How does a binder grip a site where greasy side chains sit among charged ones? On the PRC-barrel domain-containing protein from Arthrobacter, a loop carries neighbouring leucines close to several acidic residues. A nanobody approaching this surface meets both hydrocarbon and carboxylates, which differ sharply in how readily they give up their water.

The target sequence, possibly one domain of the protein, is: MTQRQDIHELQDATAWDSKDHKLGLVGQVHRDKDTGRLAWITVSLGLLETREHFIPLAGARVEGTNVHVAYDHDTIKDSPHIDIEPEMGLSPDDEAKLSRYYGL

The starting nanobody is: QVQLVESGGGLVQAGGSLRLSCAASGSTSGIMAMGWYRQAPGKQRELVAAINFLSDDEYGDFVKGRFTISRGNAKNTVYLQMNSLSVEDTAVYYCAAYVWLPNGKQYLYWGQGTQVTVSS

A model of the two together, with the target as the first chain:
Amino acid sequence: MTQRQDIHELQDATAWDSKDHKLGLVGQVHRDKDTGRLAWITVSLGLLETREHFIPLAGARVEGTNVHVAYDHDTIKDSPHIDIEPEMGLSPDDEAKLSRYYGL
Amino acid sequence: QVQLVESGGGLVQAGGSLRLSCAASGSTSGIMAMGWYRQAPGKQRELVAAINFLSDDEYGDFVKGRFTISRGNAKNTVYLQMNSLSVEDTAVYYCAAYVWLPNGKQYLYWGQGTQVTVSS
């Protein structure tokens, strides 16, 4: 179940994996199109890496400017690559792919 | 658009030090991180160091504490202090900036590079 969070709380947050290792700064925040709830964040796993990885907010814990996700670094690193057009949300097909990967 | 200008490269004796500078200009408000890559002849470009606006830093494994990245003004300038240089550090050093644009798109911008040559 996705925690209810304001998008502004997540916009400049630091993401941490399920073992409390630092992942990086939150890039994008995406809502579930059907429910309107915040469902995904993205991170880059290197400071100069443009590829971003999607991480579910399901099971995440938000503390101040930190978000602790329910998945470890290696799981996130191996997640499917998703191309997102600017100003577009996550497509249903891409969301299904991500949900299948993460067991949601 | 962001333009990156490197300076501080040159010829240095093994064991010596150099300080590289990179200044960003243009639409710099979206810069999230800056840093340095290097490329020696016949090798792939590799990360040297990066720093973000929260002063988190990252270094390539070969650095082994010899180099230090730092920020100058706000998000427009970074420096790379390179100590204990060896011939293996000879390469073209490129400044890079990771930029977040208002439309949600991210870009990695590159400078033209500055040559560092370490002589024995």

Numbering runs sequentially along each chain, without an antibody scheme. Structures and outcomes alike are computed, with each verdict coming from a prediction of the interface and not from an experiment. Each step mutates the template, meaning the best nanobody so far.

Problem: In the binder's CDR3 loop, Gln106 hydrogen-bonds to target Glu52. What does p.Gln106Leu do?

Solution: The variant is predicted to bind worse, so the template stays. No reliable pose emerges, but leucine cannot make that hydrogen bond, which may leave the acid short of a partner in this template.

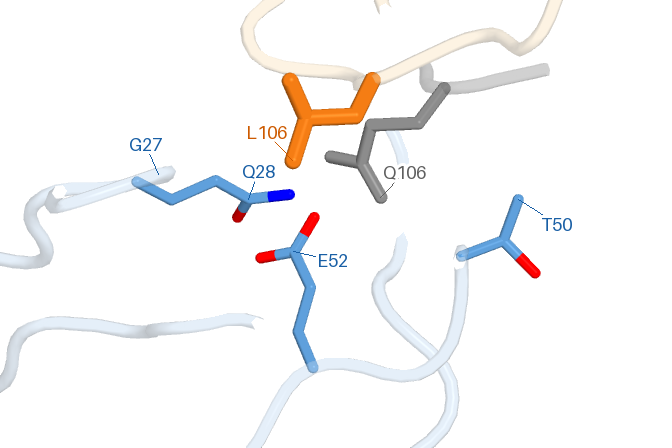
Close-up of p.Gln106Leu, with the old side chain gray, the new one orange, and target Gly27, Gln28, Thr50 and Glu52 blue. The close-ups each come from a single predicted structure, whose polar contacts are dashed; a bond that most other predictions lack is treated as absent in the text.

Problem: Asp56 in CDR2 forms a salt bridge with target Lys22, while Tyr98 in CDR3 rests against target Leu48 and Thr50. How do p.Asp56Pro and p.Tyr98Ile fare together?

Solution: Predicted binding is worse, and neither mutation is kept. The model cannot place this binder with confidence. Proline removes a charge and constrains the backbone, while isoleucine changes the packing shape, so either could be responsible.

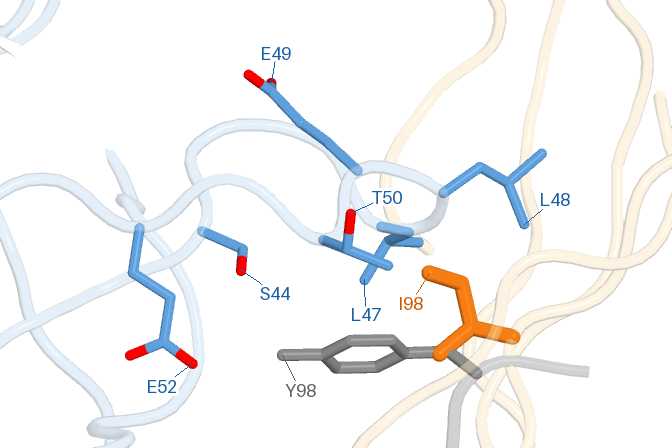
The p.Tyr98Ile mutation beside target Leu47, Leu48 and Thr50.

Problem: Gly104 in CDR3 only grazes target Gln28. What happens when p.Gly104Leu adds a side chain?

Solution: Predicted binding is about the same, and the template is unchanged. The leucine finds no lasting contact with the target, so it probably adds little buried surface.

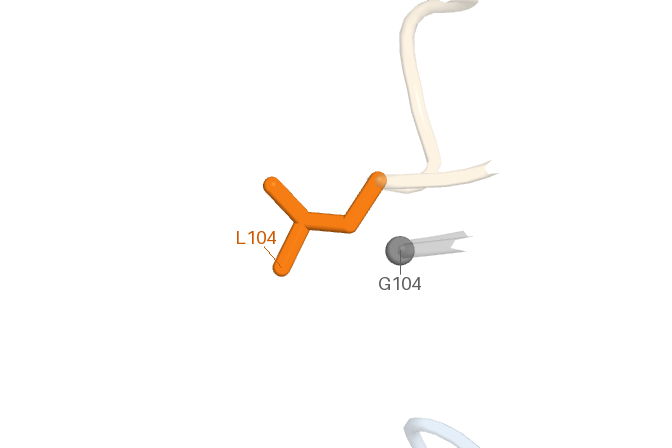
The p.Gly104Leu mutation, with no target residue near enough to draw.

Problem: Glu58 in CDR2 lies against target Leu47 and hydrogen-bonds to its backbone. What follows from p.Glu58Ser?

Solution: This variant is predicted to bind worse and is set aside. Its pose is uncertain, but serine is plausibly too short to reach the same backbone group.

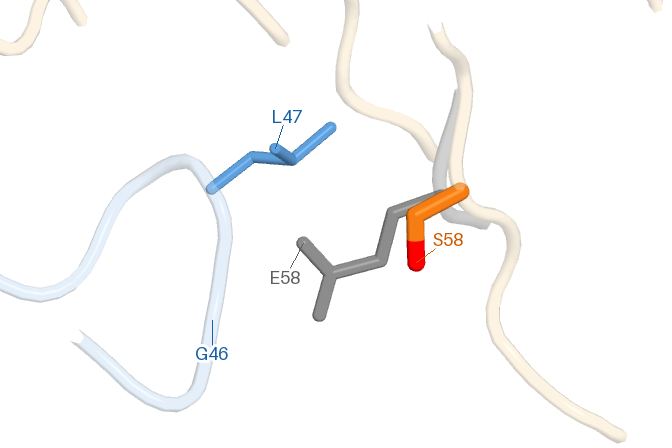
The p.Glu58Ser mutation near target Gly46 and Leu47.

Problem: Phe53 in CDR2 leans on target Leu25. How does the design respond to p.Phe53Arg?

Solution: The prediction hardly moves, and phenylalanine stays. Arginine only brushes Leu25, suggesting that close packing here contributes little in this template.

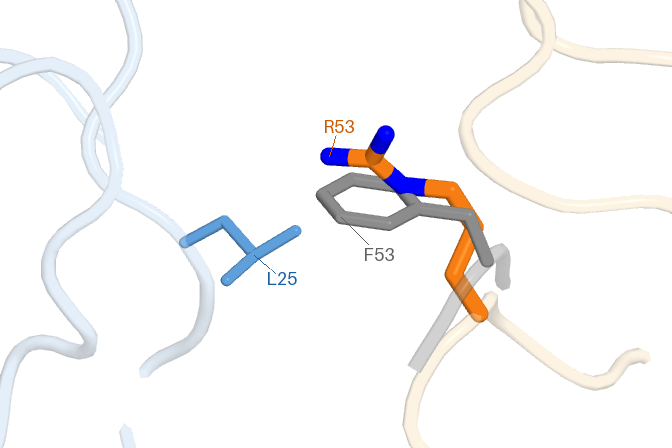
The p.Phe53Arg mutation next to target Leu25.

Problem: The binder's Asp56 pairs with target Lys22. What is the effect of p.Asp56Tyr alone?

Solution: The nanobody is predicted to bind worse, so aspartate remains. There is no trustworthy pose to inspect. Tyrosine, like the earlier proline, lacks a negative charge, making the lost salt bridge a likely cause.

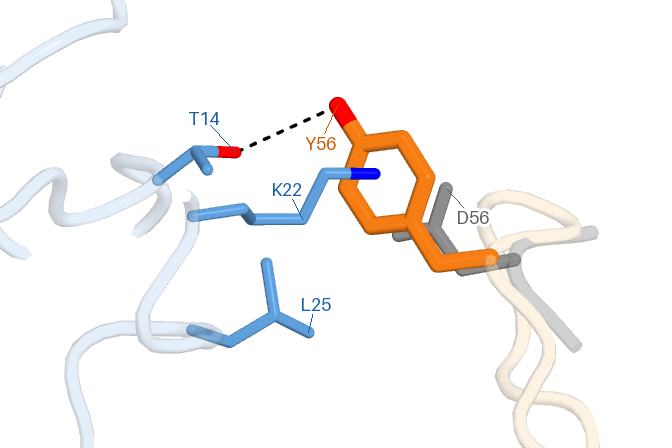
The p.Asp56Tyr mutation with target Thr14, Lys22 and Leu25.

Problem: Ala33 in CDR1 sets its methyl group against target Leu47. What does p.Ala33Asn bring?

Solution: Worse binding is predicted, and the mutation is dropped. The complex is not confidently modelled, but a larger, polar amide probably fits poorly against leucine.

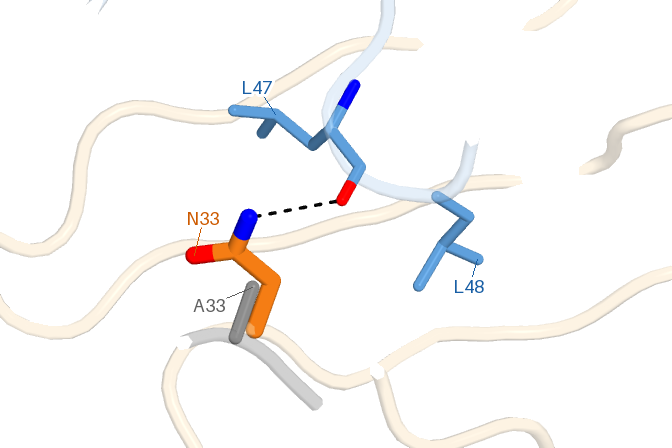
The p.Ala33Asn mutation beside target Leu47 and Leu48.

Problem: The binder's Glu58 offers target Leu47 both packing and a backbone hydrogen bond. How does p.Glu58Tyr compare?

Solution: It is predicted to bind worse, leaving glutamate in place. No dependable pose results. Since both a small and a large hydroxyl-bearing residue lose ground, the carboxylate and its reach seem to matter.

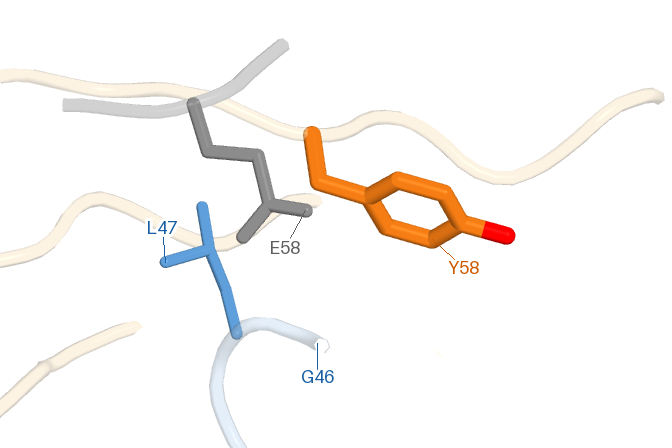
The p.Glu58Tyr mutation near target Gly46 and Leu47.

Problem: The binder's Ala33 makes a nonpolar contact with target Leu47. What comes of p.Ala33Phe?

Solution: Alanine stays, because the variant is predicted to bind worse. Its placement is unresolved. With polar asparagine and nonpolar phenylalanine both disfavored, lack of room is the simplest explanation.

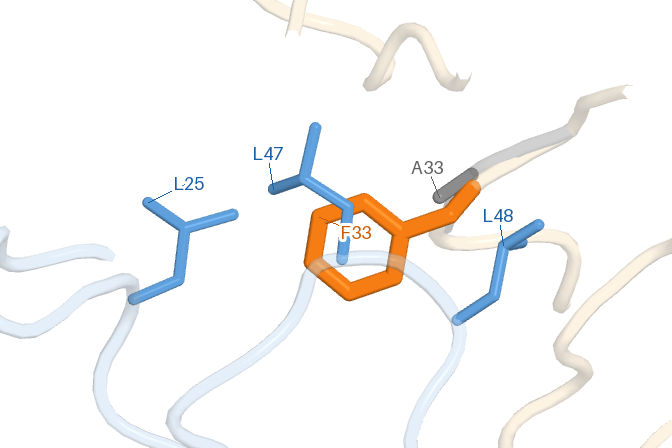
The p.Ala33Phe variant laid onto the template's pose, with target Leu25, Leu47 and Leu48.

Problem: The binder's Tyr98 presses against target Leu48 and Thr50. What does p.Tyr98Leu do?

Solution: This variant is predicted to bind better and becomes the template. Leu98 makes only light contact along target Leu47, Leu48, Glu49 and Thr50, so the contacts do not explain the gain. A smaller side chain may let that loop settle more easily. The earlier isoleucine comes with a second mutation and cannot test this idea.

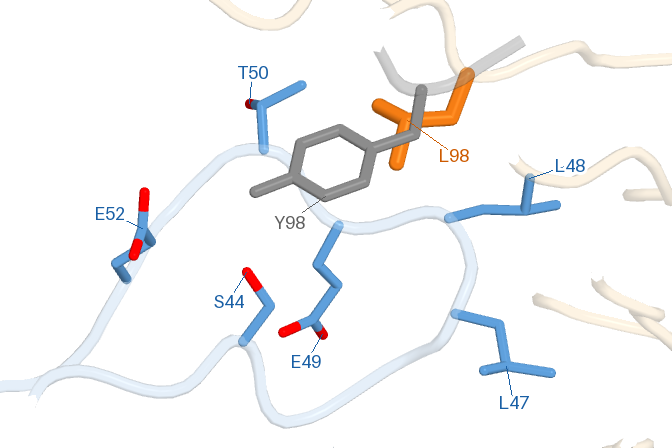
The p.Tyr98Leu mutation facing target Leu47, Leu48, Glu49 and Thr50.

Problem: In CDR2, Ala50 touches target Leu47 and Leu48, and Asn52 touches Leu47. What results from p.Ala50Tyr with p.Asn52Ile?

Solution: The pair is predicted to bind far worse and is discarded. No convincing pose is found. Tyrosine may crowd the target leucines, although its effect cannot be separated from that of isoleucine.

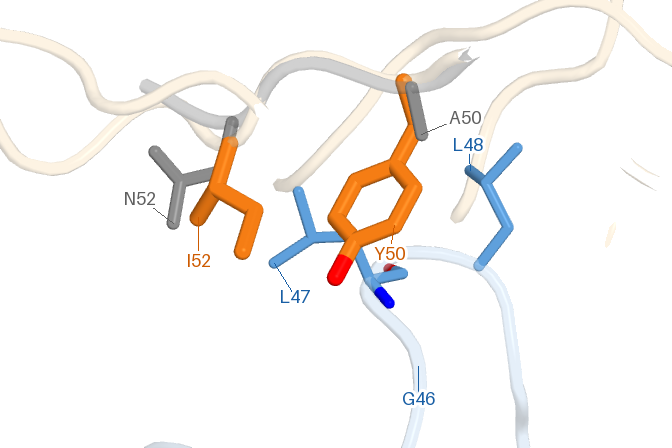
The variant with p.Ala50Tyr and p.Asn52Ile laid onto the template's pose, with target Gly46, Leu47 and Leu48.

Problem: In the current template, Gly104 skims target Pro86. How does p.Gly104Ile fare?

Solution: Predicted binding is essentially level, so glycine stays. Ile104 settles against target Gln28, but binder Lys105 loses its salt bridge to target Glu85, and binder Gln106 loses its packing against target Thr50. The gain and losses may cancel.

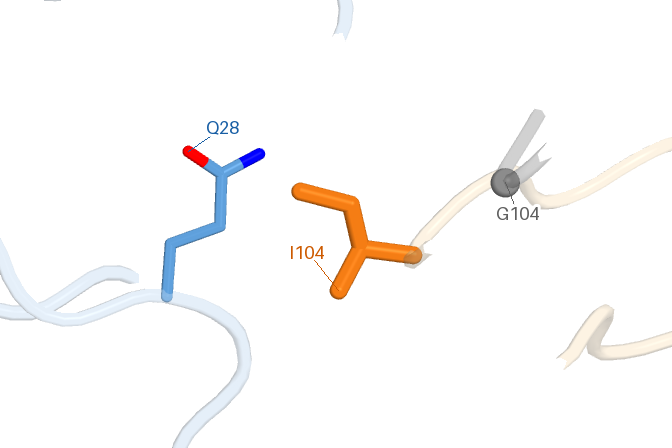
The p.Gly104Ile mutation next to target Gln28.

Problem: Asn103 in CDR3 just reaches target Glu87. What follows from p.Asn103Gly?

Solution: Little changes in the prediction, and the template stands. Glycine has only glancing contact with target Pro86 and Glu87, consistent with a position at the rim of the interface.

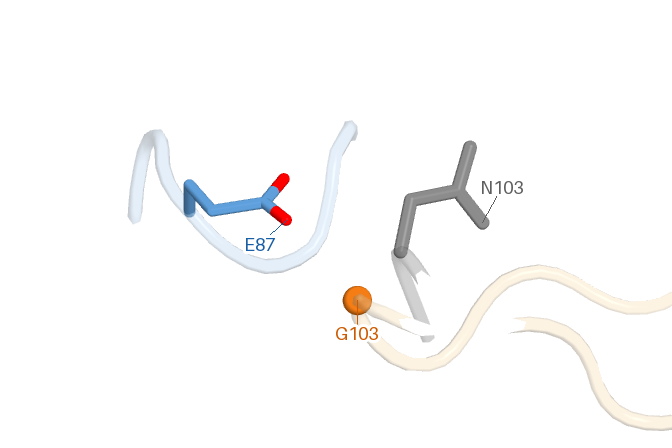
The p.Asn103Gly mutation near target Glu87, with the template laid onto the variant's pose.

Problem: Leu108 in CDR3 sits against target Leu48. What is the effect of p.Leu108Ile?

Solution: The two are predicted to bind about equally, and leucine is retained. Isoleucine keeps the Leu48 contact and also meets target Thr50, apparently doing the same job with the same volume.

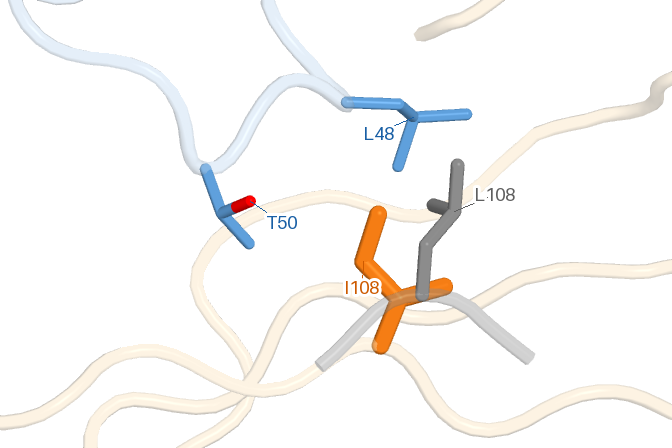
The p.Leu108Ile mutation beside target Leu48 and Thr50.

Problem: At that same contact between binder Leu108 and target Leu48, what does p.Leu108Trp do?

Solution: Far worse binding is predicted, so leucine stays again. The model gives no secure pose. A space that accepts either leucine or isoleucine is probably too tight for an indole ring.

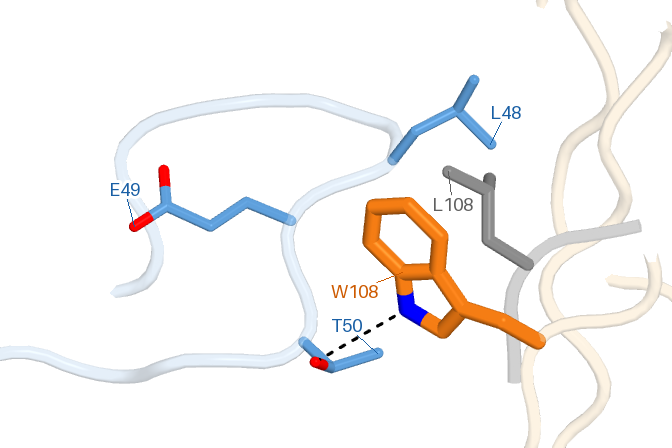
The p.Leu108Trp mutation with target Leu48, Glu49 and Thr50.

Problem: Trp100 in CDR3 covers target Gly27 in the starting design but has no steady contact in the current template. How does p.Trp100Arg compare?

Solution: The arginine variant is predicted to bind better and is carried forward. Arg100 lies over Gly27 in a target strand and forms a salt bridge with target Glu52, so it probably helps by combining packing with a complementary charge. Elsewhere, binder Phe53, Leu98 and Lys105 gain packing against target Leu25, Leu48 and Pro86 respectively, while binder Gln106 loses its packing against target Thr50.

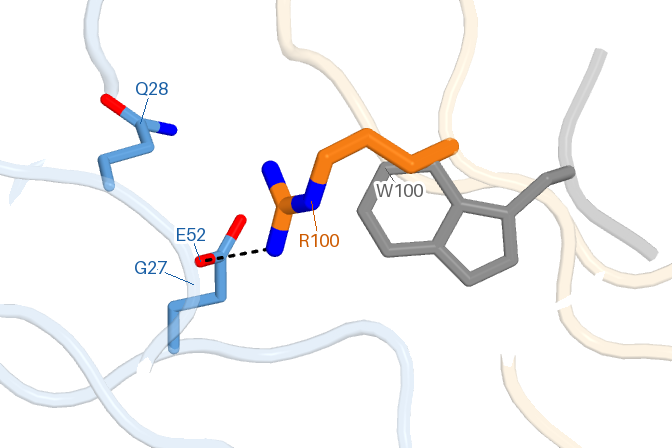
The p.Trp100Arg mutation among target Gly27, Gln28 and Glu52.

Problem: Met32 in CDR1 scarcely meets target Leu25. Binder Gln106 now hydrogen-bonds to target Ser44 and rests on target Glu52. What happens with p.Met32Arg and p.Gln106Leu together?

Solution: Better binding is predicted, and both mutations enter the template. Arg32 forms a salt bridge with target Asp12, and Leu106 nestles against target Thr50 and Glu52, although binder Lys105 loses a salt bridge to target Asp83. Neither mutation can take sole credit. Leu106, unfavorable in the first step, may be acceptable now that Arg100 partners Glu52, or Arg32 may outweigh its cost.

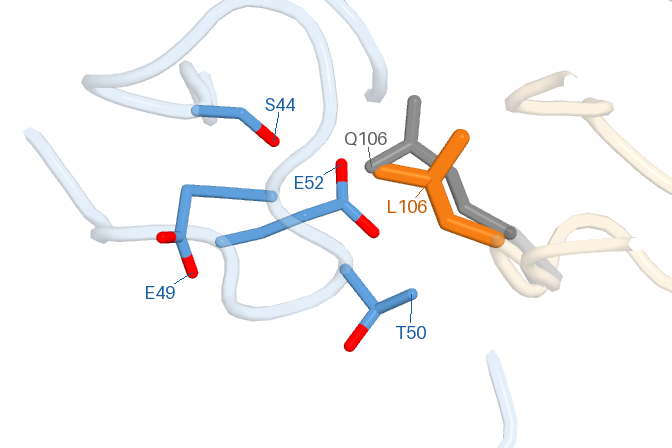
The p.Gln106Leu mutation with target Ser44, Glu49, Thr50 and Glu52.

Problem: The binder's Arg32 pairs with target Asp12. What comes of p.Arg32Phe?

Solution: The variant is predicted to bind worse, so arginine is kept. Phenylalanine makes no stable contact with the target, supporting the inference that the charge pair contributes.

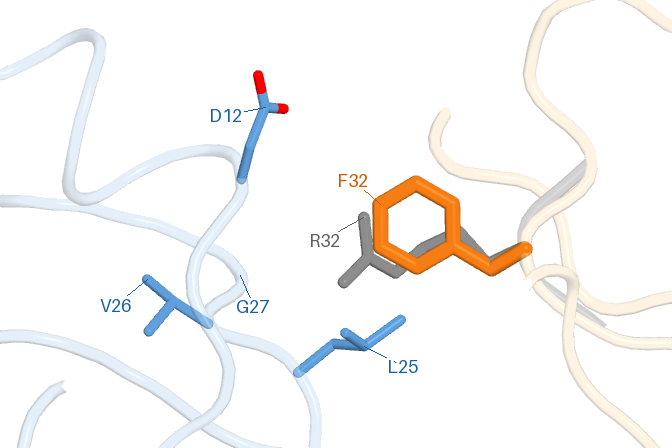
The p.Arg32Phe mutation near target Asp12, Leu25, Val26 and Gly27.

The best design overall carries p.Met32Arg, p.Tyr98Leu, p.Trp100Arg and p.Gln106Leu. It is predicted to bind far better than the start, and its interface is modelled with confidence.

Its sequence is: QVQLVESGGGLVQAGGSLRLSCAASGSTSGIRAMGWYRQAPGKQRELVAAINFLSDDEYGDFVKGRFTISRGNAKNTVYLQMNSLSVEDTAVYYCAALVRLPNGKLYLYWGQGTQVTVSS

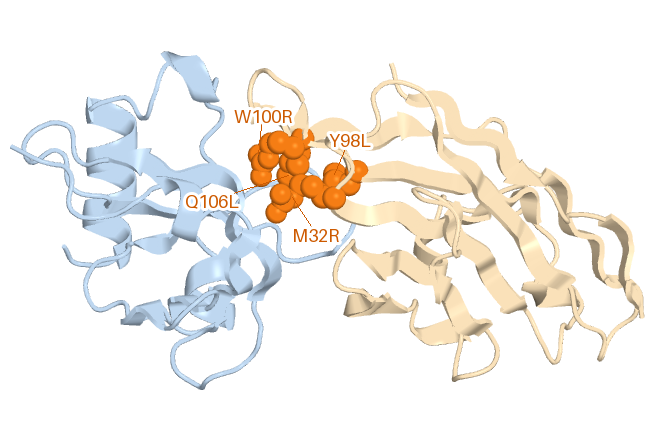
The whole final complex, with the target pale blue, the binder pale orange and the side chains that differ from the start as orange spheres.

The predictions favor a close-fitting cradle for target Leu47 and Leu48, built from binder Ala33, framework Tyr37, Ala50, Asn52, Leu98 and Leu108. Position 33 does best small, and position 50 probably does too, though it is changed only alongside position 52. Leucine is preferred to tyrosine at 98, and either leucine or isoleucine suits 108.

Around that cradle, they favor matched polar partners: binder Glu58 for the backbone of target Leu47, Asp56 for target Lys22, Arg100 for target Glu52 and Arg32 for target Asp12. Leucine at binder position 106 is supported only in the company of those two arginines, while the changes tried at 53, 103 and 104 make little difference. The predictions argue against adding bulky aromatic rings beside the target's leucine pair, and against removing the charged side chains at binder positions 32, 56 and 58.